# Nanobody replacements against a methyltransferase type 11 domain-containing protein

Target, methyltransferase type 11 domain-containing protein: MDLSHYRASSAERERAGSLLSLIPAAGKLALDIGARDGHFSLLLAERFDRVIALDLTLPRISHPRVECVAGNAAALPYEDNAIDLVFCAEVLEHIPPPLLSRVCGELERVCRGTLVIGVPYKQDLRFGRTTCYTCRQTNPPWGHVNSFDEQRLAQLFPLCSVRTVAFAGQTTERTNALSAWLMDRAGNPYGTYVQEEPCVHCGSKLLPPPERSIAQKVLTRLAFWTRRFSDSSRPRGNWIHMAFSKAGAPPPQNREAMAHSTNGQIPGVLQ

Starting nanobody, numbered sequentially along the chain: DVQLVESGGGLVQPGGSLRLSCAASESDLSLYAMAWYRQGPGEQRELVAVIEVFGKTKYADSVKGRFTISRDNAKNMVYLLMSNLRPEDTAVYYCNRYGYEPWGQGTQVTVSS

Structure prediction before any mutation:
């Protein structure tokens, strides 16, 4: 039995559970940004009267409470404060940097209650690079063009308050400038070529790397050896999940990983 | 299971001061916005003060300028410093992860001459 496949499936269950613990127990309208195959849209439909599943390509989700929309998060076709829950997982790391503030501004604008963001935590974008063998340029792992921590995420949503920070998963991925440079020179043979995201430079599908030359094999061995000189700090998790409350919104009644749902009443709200 | 324990309540004369403390087991409070609530006799629980994850504070109008919420993340503690206490501040005080279950048992504050 291949235990690596089992461990990856377990990590995905942990990530999903962490995100679900931040979602309100009930509500009228939720927006799932980057819905793709609709996994979270269907889970949100268990709690919300209506779910909008939005992606650049029209999602194909069959559920009476789920409305599929093709759209761009940089220009959402909704009014200010129209949406009770804005859910945006595994999206912001892909947004081109010039558009990031505009996308975050739109998520915040349409939200009236809760905003949930999920992204990789302090990801070192030098680990797992690919080389595009169409245009010969290097690409970040998984097409991730942004790396986030708690402060950067909080600064992207200035009209919201950070209500909860959660961490999920673990990573042993470590690198440094020298090791990454050596790996780039070797053609990045161990990069994330299985990703669906295209080359960030030319838009071509990433091809499997060619067989390495002897020089490239030496470079990869040196790159692995130099990783021993990487920062030994351990991040708090592989993913960070943050729940935000829009200013003036009451705290939602949530189920979280460590709390019991024995009292459904929230006593009050401060402005 | 998360357990919240409030302490520091007691009997105090009008104009006096008390400092309430909140400790948690099995929860890292630094990851949560934290709040103090109070419940007077025959009344519903009301929100008194909030401290956000990154330190911004908010207060009910009735306690502004008299109460100060603070946190010490290294000790996993949240505090409420109550000054210039009034008889209407008499209540059971609860700390909470801003609306999440569970609730602690609270600590009684009684302001009486």
């Amino acid at each position: 039995m291949d235990l690596s496949h089992y461990r990856a499936s377990s990590a995905e269950r942990e990530r999903a559970g962490s995100l679900l613990s931040l979602i309100p127990a009930a509500g009228k309208l939720a927006l799932d940004i980057g819905a793709r195959d609709g996994h979270f849209s269907l889970l949100l439909a268990e709690r919300f009267d209506r779910v909008i599943a939005l992606d650049l390509t029209l999602p194909r989700i069959s559920h009476p409470r789920v409305e599929c929309v093709a759209g761009n998060a940089a220009a959402l076709p909704y009014e200010d404060n129209a949406i009770d829950l804005v859910f945006c997982a595994e999206v912001l790391e892909h947004i081109p940097p010039p558009l990031l503030s505009r996308v975050c501004g739109e998520l915040e604008r349409v939200c009236r209650g809760t905003l949930v963001i999920g992204v990789p935590y302090k990801q070192d974008l030098r680990f797992g690079r690919t080389t595009c063998y169409t245009c010969r340029q290097t690409n970040p792992p998984w097409g991730h063009v942004n790396s986030f921590d708690e402060q950067r995420l909080a600064q992207l949503f200035p009209l919201c308050s950070v209500r909860t920070v959660a961490f999920a998963g673990q990573t042993t991925e470590r690198t440094n400038a020298l090791s990454a440079w050596l790996m780039d020179r070797a053609g990045n043979p161990y990069g994330t070529y299985v990703q669906e995201e295209p080359c960030v430079h030319c838009g071509s599908k990433l091809l499997p790397p060619p067989e390495r030359s002897i020089a490239q094999k030496v470079l990869t061995r040196l790159a692995f050896w130099t990783r021993r000189f990487s920062d030994s700090s351990r991040p708090r998790g592989n993913w960070i999940h943050m729940a935000f409350s829009k200013a003036g919104a009451p705290p939602p009644q949530n189920r979280e990983a460590m709390a019991h749902s024995t009292n459904g009443q929230i006593p009050g709200v401060l402005q | 299971d998360v357990q919240l324990v409030e302490s520091g309540g007691g009997l105090v004369q009008p104009g006096g001061s008390l400092r309430l403390s909140c400790a948690a087991s099995e929860s890292d409070l630094s990851l949560y916005a934290m709040a103090w609530y109070r419940q007077g006799p025959g009344e519903q629980r009301e929100l008194v003060a909030v401290i956000e994850v990154f330190g911004k504070t908010k207060y009910a109008d009735s306690v502004k300028g008299r109460f100060t919420i603070s946190r010490d993340n290294a000790k996993n503690m949240v505090y409420l410093l109550m000054s210039n206490l009034r008889p209407e501040d008499t209540a059971v005080y609860y700390c909470n992860r801003y609306g999440y279950e569970p609730w602690g048992q609270g600590t009684q504050v009684t302001v009486s001459s």

All structures and binding effects here are computed, not measured, and may be mistaken.

## Step 1: E52T+V53L

Predicted binding strength for E52T+V53L is far lower than for the starting design, our first template. In that template's CDR2, Glu52 hydrogen-bonds to target Ser161, and Val53 rests against target Val162 and Val165. Threonine may be too short for that bond, or leucine too bulky beside this target strand, but the variant cannot be placed reliably enough to tell. The template stays.

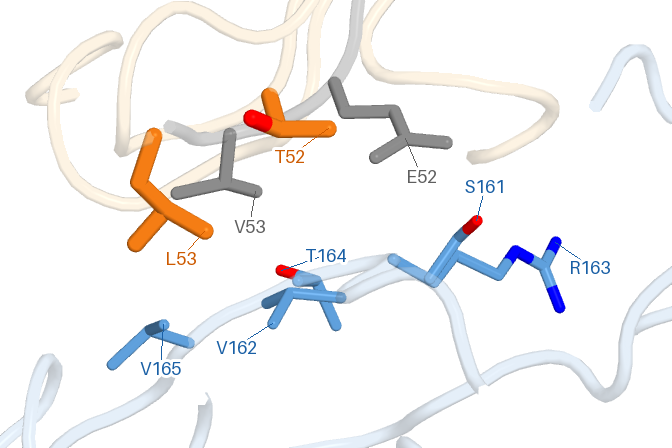
V53L and E52T beside target Ser161 to Val165, with old side chains gray, new ones orange and target residues blue. The close-ups each come from a single predicted structure, whose polar contacts are dashed; the description keeps to bonds found in a majority of the models.

## Step 2: L31R+E52D

Once L31R+E52D is adopted, the binder is predicted to bind much more tightly. In CDR1, Arg31 keeps leucine's backbone hydrogen bond to target Val165 and its packing against Val165 and Phe167. Asp52 still touches target Ser161, but its hydrogen bond moves to the backbone of Val162.

As the binder shifts, its Val53 pairs backbone to backbone with target Val162, and its Lys56 bonds to the backbone of target Cys160. The shorter acid plausibly lets CDR2 draw closer to the strand, though either replacement could contribute. This variant becomes the template.

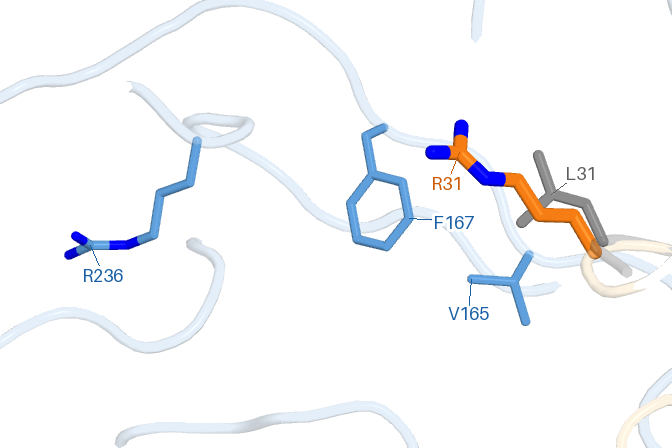
L31R with target Val165, Phe167 and Arg236.

## Step 3: K58F+Y98L

In the K58F+Y98L variant, the binder's modelled hold is much weaker, and no dependable arrangement emerges. The template's Lys58, in CDR2, only grazes target Ala247 and Gly248. Its Tyr98, in CDR3, lies against target Pro251 and hydrogen-bonds through its backbone to Arg163. Losing that ring could be costly, as could adding one at 58. We keep the template.

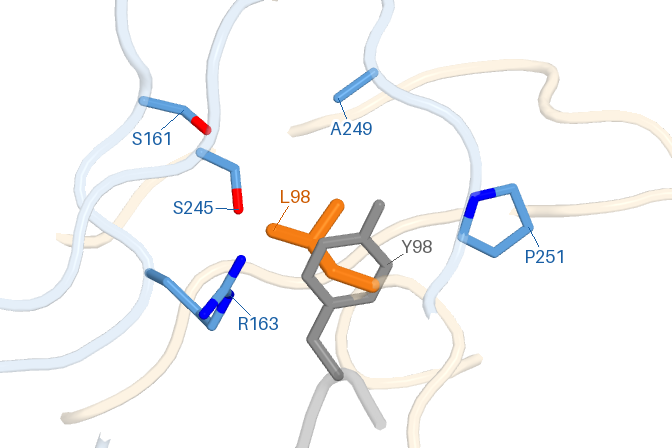
Y98L near target Ser161, Arg163 and Pro251.

## Step 4: R31K+A33Q+Y98F+E101V

Against the target, R31K+A33Q+Y98F+E101V is expected to make a far worse binder. The template's Arg31, Ala33 (CDR1) and Tyr98 all make backbone bonds to the target strand, at Val165 or Arg163, while its Glu101 (CDR3) merely brushes target Glu256. New side chains could in principle preserve backbone bonds, but with no trustworthy model of this complex, the cause stays open. The template is retained.

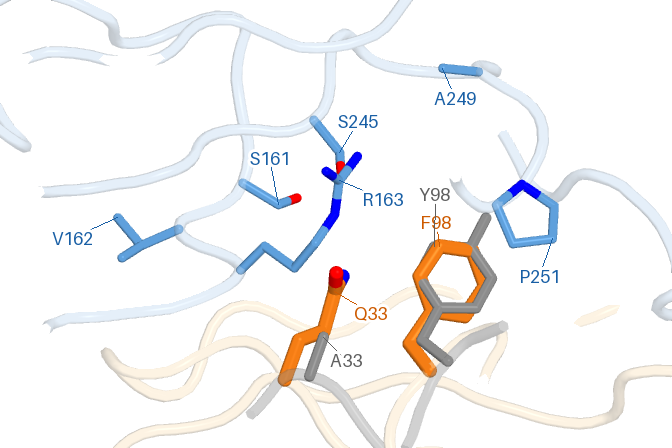
Y98F and A33Q near target Ser161, Arg163 and Pro251.

## Step 5: D52T+Y98Q+Y100R+E101D

Computed binding strength for D52T+Y98Q+Y100R+E101D falls far below the template's, and the variant's placement is uncertain. It gives up the binder's Asp52 carboxylate, the Tyr98 ring and CDR3 Tyr100, which leans on target Arg163 and hydrogen-bonds to Thr164. An arginine at 100 might also be repelled by target Arg163. The replacement at 101 alters only a marginal contact. Nothing is carried forward.

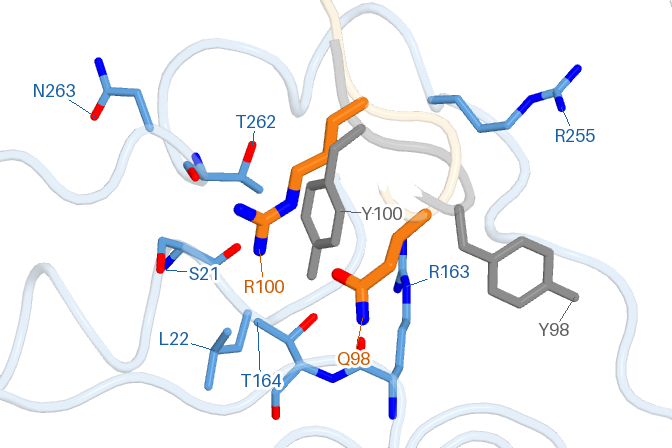
Y98Q and Y100R, laid onto the template's pose, near target Arg163, Thr164 and Arg255.

## Step 6: A33M+F54V

With A33M+F54V in place, the binder is predicted to bind more tightly. Met33 retains alanine's backbone bond and packing with target Arg163, and its longer side chain also reaches Ser161. In CDR2, Val54 meets the same target residues as phenylalanine did: Glu150, Gln151 and Ala154 on a helix, and Val162 on the strand.

The binder shifts, losing Arg31's packing against target Val165, while its Tyr37, Leu47 and Val50 engage Pro267, Val269 and Leu270, respectively, in the target's C-terminal tail. This added nonpolar contact may explain the gain. The variant is the new template.

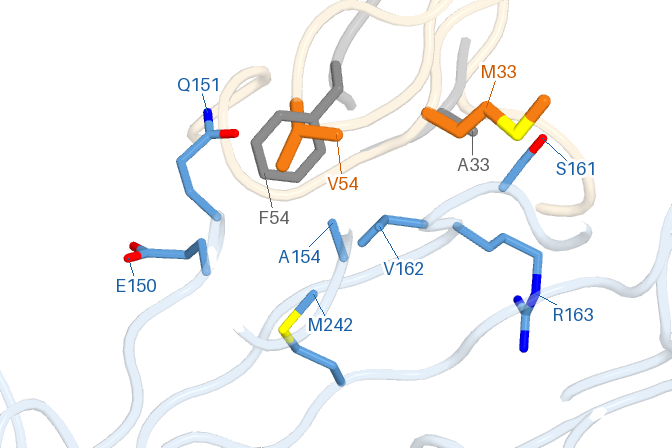
F54V and A33M with target Glu150, Gln151, Ala154 and Ser161 to Arg163.

## Step 7: V54M+G99D

In the V54M+G99D variant, the predicted hold is essentially unchanged. Met54 occupies valine's patch between the target's helix and strand. In CDR3, Asp99 only skims the target's tail, as glycine did. Binder Tyr37, Leu47 and Tyr98 lose packing against target Pro267, Val269 and Arg163, respectively, with no evident net cost. The template stays.

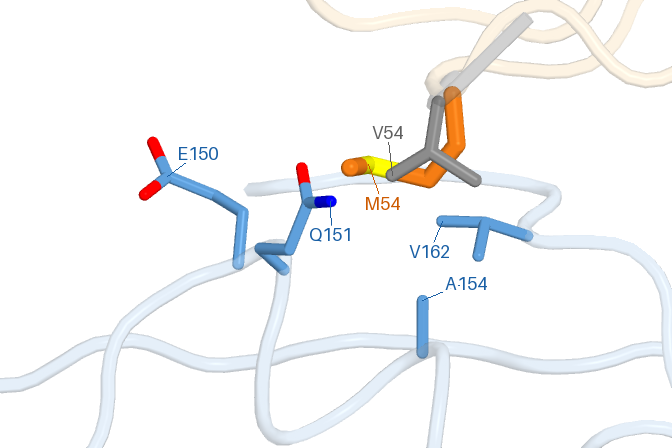
V54M with target Glu150, Gln151, Ala154 and Val162.

## Step 8: V54M+K58A+Y59T+G99D

V54M+K58A+Y59T+G99D makes for a better binder in the model. Met54 keeps the same neighbours, and Asp99 now rests on target Pro251. In CDR2, Ala58 gives up most of lysine's contact with target Leu270, and Thr59 loses tyrosine's faint one.

The binder shifts: its Asp52 and Lys56 now meet target Leu270, and Lys56 also meets Gln271. It loses contacts from Met33 to target Ser161, Tyr37 to Pro267 and Leu47 to Val269. Since V54M+G99D alone is neutral, the gain appears to need the changes at 58 and 59, taken as a pair. Smaller side chains there may let the tail settle along CDR2. All four replacements enter the template.

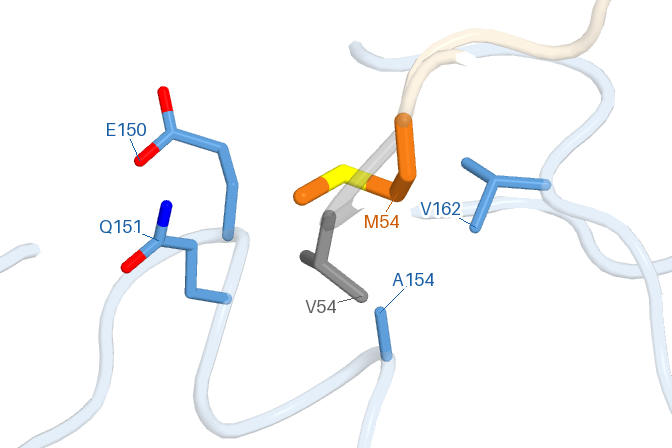
V54M among target Glu150, Gln151, Ala154 and Val162.

## Step 9: A58G+D99E

Predicted binding strength for A58G+D99E is about level with the template's. Gly58 drops alanine's light contact with target Ile266 and Leu270. Glu99 trades packing against target Pro251 for a salt bridge with Arg163, and binder Met33 regains target Ser161. The salt bridge brings no net benefit, perhaps because charges pay to shed water. We keep the template.

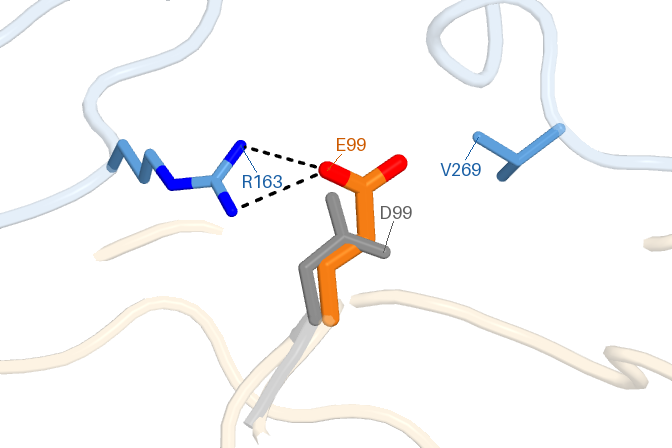
D99E near target Arg163 and Val269, with the old binder laid onto the new pose.

## Step 10: R31F+Y98R

Once R31F+Y98R is introduced, the binder is expected to bind far more loosely. It docks differently, with Phe31 against target Phe127, Met183, Phe224 and Arg227, away from arginine's partners Val165 and Phe167. Arg98 finds no lasting partner, whereas tyrosine lay against target Arg163. Charge repulsion there may undermine the original site, and the new, largely hydrophobic patch does not appear to compensate. The template stands.

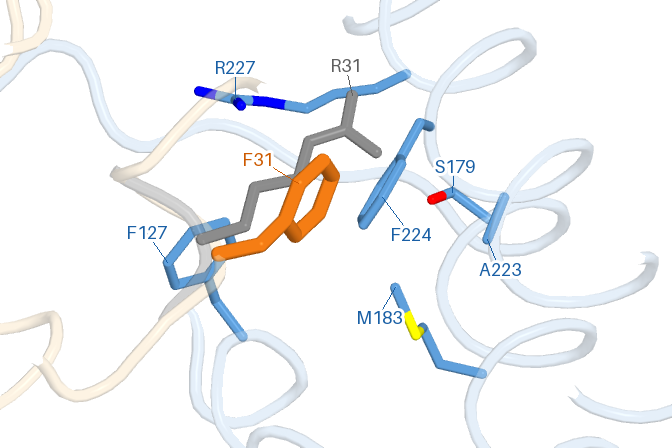
R31F near target Phe127, Met183, Phe224 and Arg227, with the old binder laid onto the new pose.

## Step 11: A58I+T59Y

In the A58I+T59Y variant, the computed hold is weaker. Ile58 grazes target Ser161 instead of Ile266 and Leu270, and Tyr59, like threonine, makes no consistent contact. Binder Val50, Asp52 and Lys56 all lose target Leu270, despite new contacts from Met33 to target Ser161 and Lys56 to the Pro158 backbone. This supports the inference that bulk here displaces the tail. The template is kept.

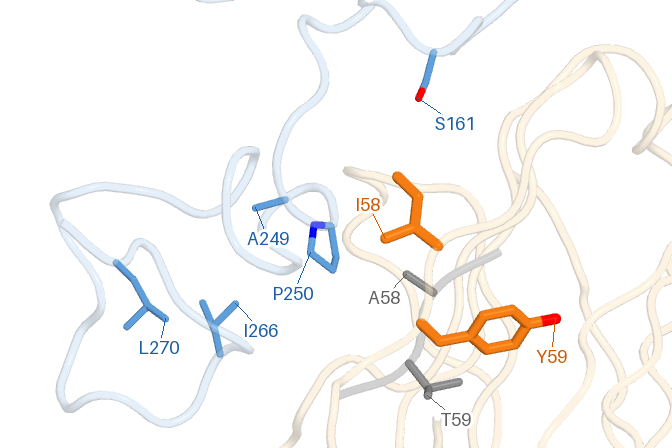
A58I and T59Y near target Ser161, Ile266 and Leu270.

## Step 12: V50R+D52S+T57I+Y98F

Against the target, V50R+D52S+T57I+Y98F yields a worse predicted binder. In CDR2, charged Arg50 forfeits valine's nonpolar packing with target Ile266 and Leu270. Ser52 keeps only target Ser161, losing the hydrogen bond to Val162, and Ile57 loses threonine's backbone bond with target Gln271. Phe98 moves from target Arg163 to Pro251, and binder Lys56 leaves the tail for the target's Pro158 backbone. CDR2 seems to loosen on both strand and tail, though no single replacement can be blamed. The template stays.

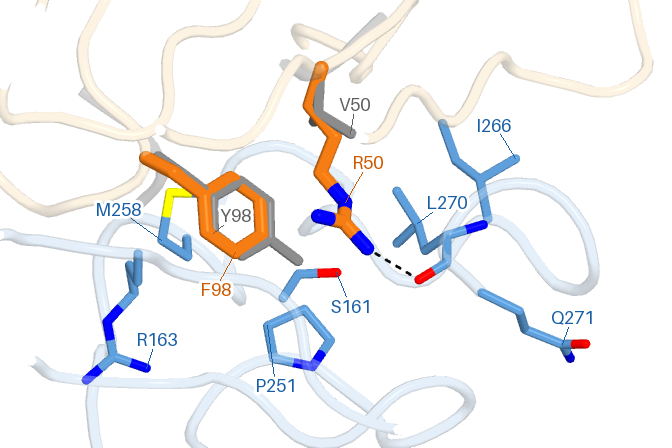
Y98F and V50R near target Arg163, Pro251, Ile266 and Leu270.

## Step 13: T57A+D99M

Modelled binding strength for T57A+D99M is far below the template's, with no reliable placement. The template's Thr57 bonds to target Gln271, and its Asp99 rests on target Pro251. Alanine could still make that backbone bond and methionine could still cover a proline, so these contacts do not explain the drop. Neither replacement is kept.

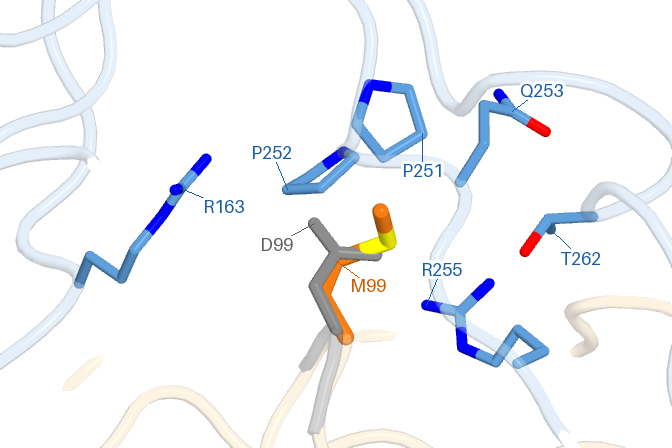
D99M, laid onto the template's pose, near target Arg163, Pro251 and Arg255.

## Step 14: V53L+Y100A

With V53L+Y100A, the binder is predicted to bind much more loosely, and its position becomes uncertain. The template's Tyr100 now only brushes target Arg255, whereas its Val53 pairs with the backbone of target Val162 and fits against Val162, Thr164 and Val165. Valine's β-branched shape suits strand pairing. V53L also features in step 1, making it the likelier cause, although it is never tested alone. The template remains.

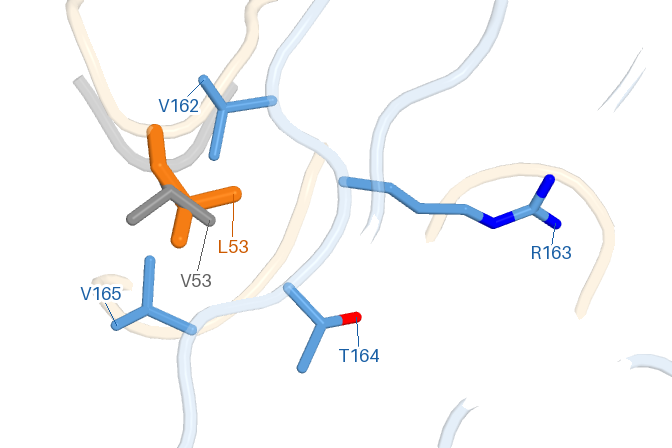
V53L beside target Val162 to Val165.

## Step 15: R31Q+D99S

In the R31Q+D99S variant, the predicted hold is weaker. Gln31 keeps the backbone pairing with target Val165 and adds a hydrogen bond there, but loses arginine's contact with Phe167. Ser99 only skims target Pro251, where aspartate packed. Binder Asp28 gains a salt bridge with target Arg236, yet the lost packing seems to matter more. The template is retained.

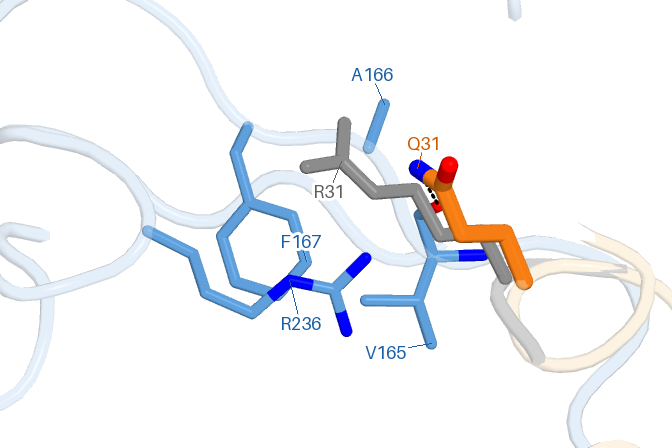
R31Q with target Val165, Phe167 and Arg236.

## The resulting design

The best design is the template from step 8, carrying L31R+A33M+E52D+F54M+K58A+Y59T+G99D. It is predicted to bind far better than the starting nanobody, and its interface is modelled with confidence.

Final sequence: DVQLVESGGGLVQPGGSLRLSCAASESDLSRYMMAWYRQGPGEQRELVAVIDVMGKTATADSVKGRFTISRDNAKNMVYLLMSNLRPEDTAVYYCNRYDYEPWGQGTQVTVSS

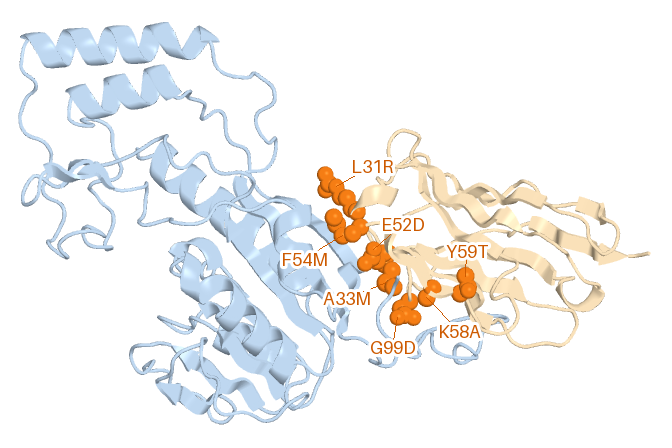
The whole final complex, with the target pale blue, the binder pale orange and side chains that differ from the start as orange spheres.

## What this target wants

The predictions favor a binder that pairs its backbone with the target strand: binder positions 31, 33 and 53 bond to target Val165, Arg163 and Val162, respectively. The preferred side chains are arginine at 31, reaching target Phe167; methionine at 33, alongside target Arg163; compact valine at 53; and aspartate at 52, bonding to the target's Val162 backbone. Position 54 takes a nonpolar side chain, methionine or valine, against the target helix.

They also favor holding the target's tail, from Ile266 to Gln271, with nonpolar binder Leu47 and Val50, together with Lys56 and the Thr57 backbone. Small residues at 58 and 59 appear to leave room for this. In CDR3, tyrosine at 98 is favored beside target Arg163, and either aspartate or glutamate serves at 99.

The changes to avoid, all inferred from combined replacements, are leucine at 53, threonine or serine at 52, arginine at 50, bulky hydrophobic residues at 58 and any of the tested substitutes for Tyr98. An extra salt bridge or hydrogen bond does not by itself promise better predicted binding, especially when packing is lost in exchange.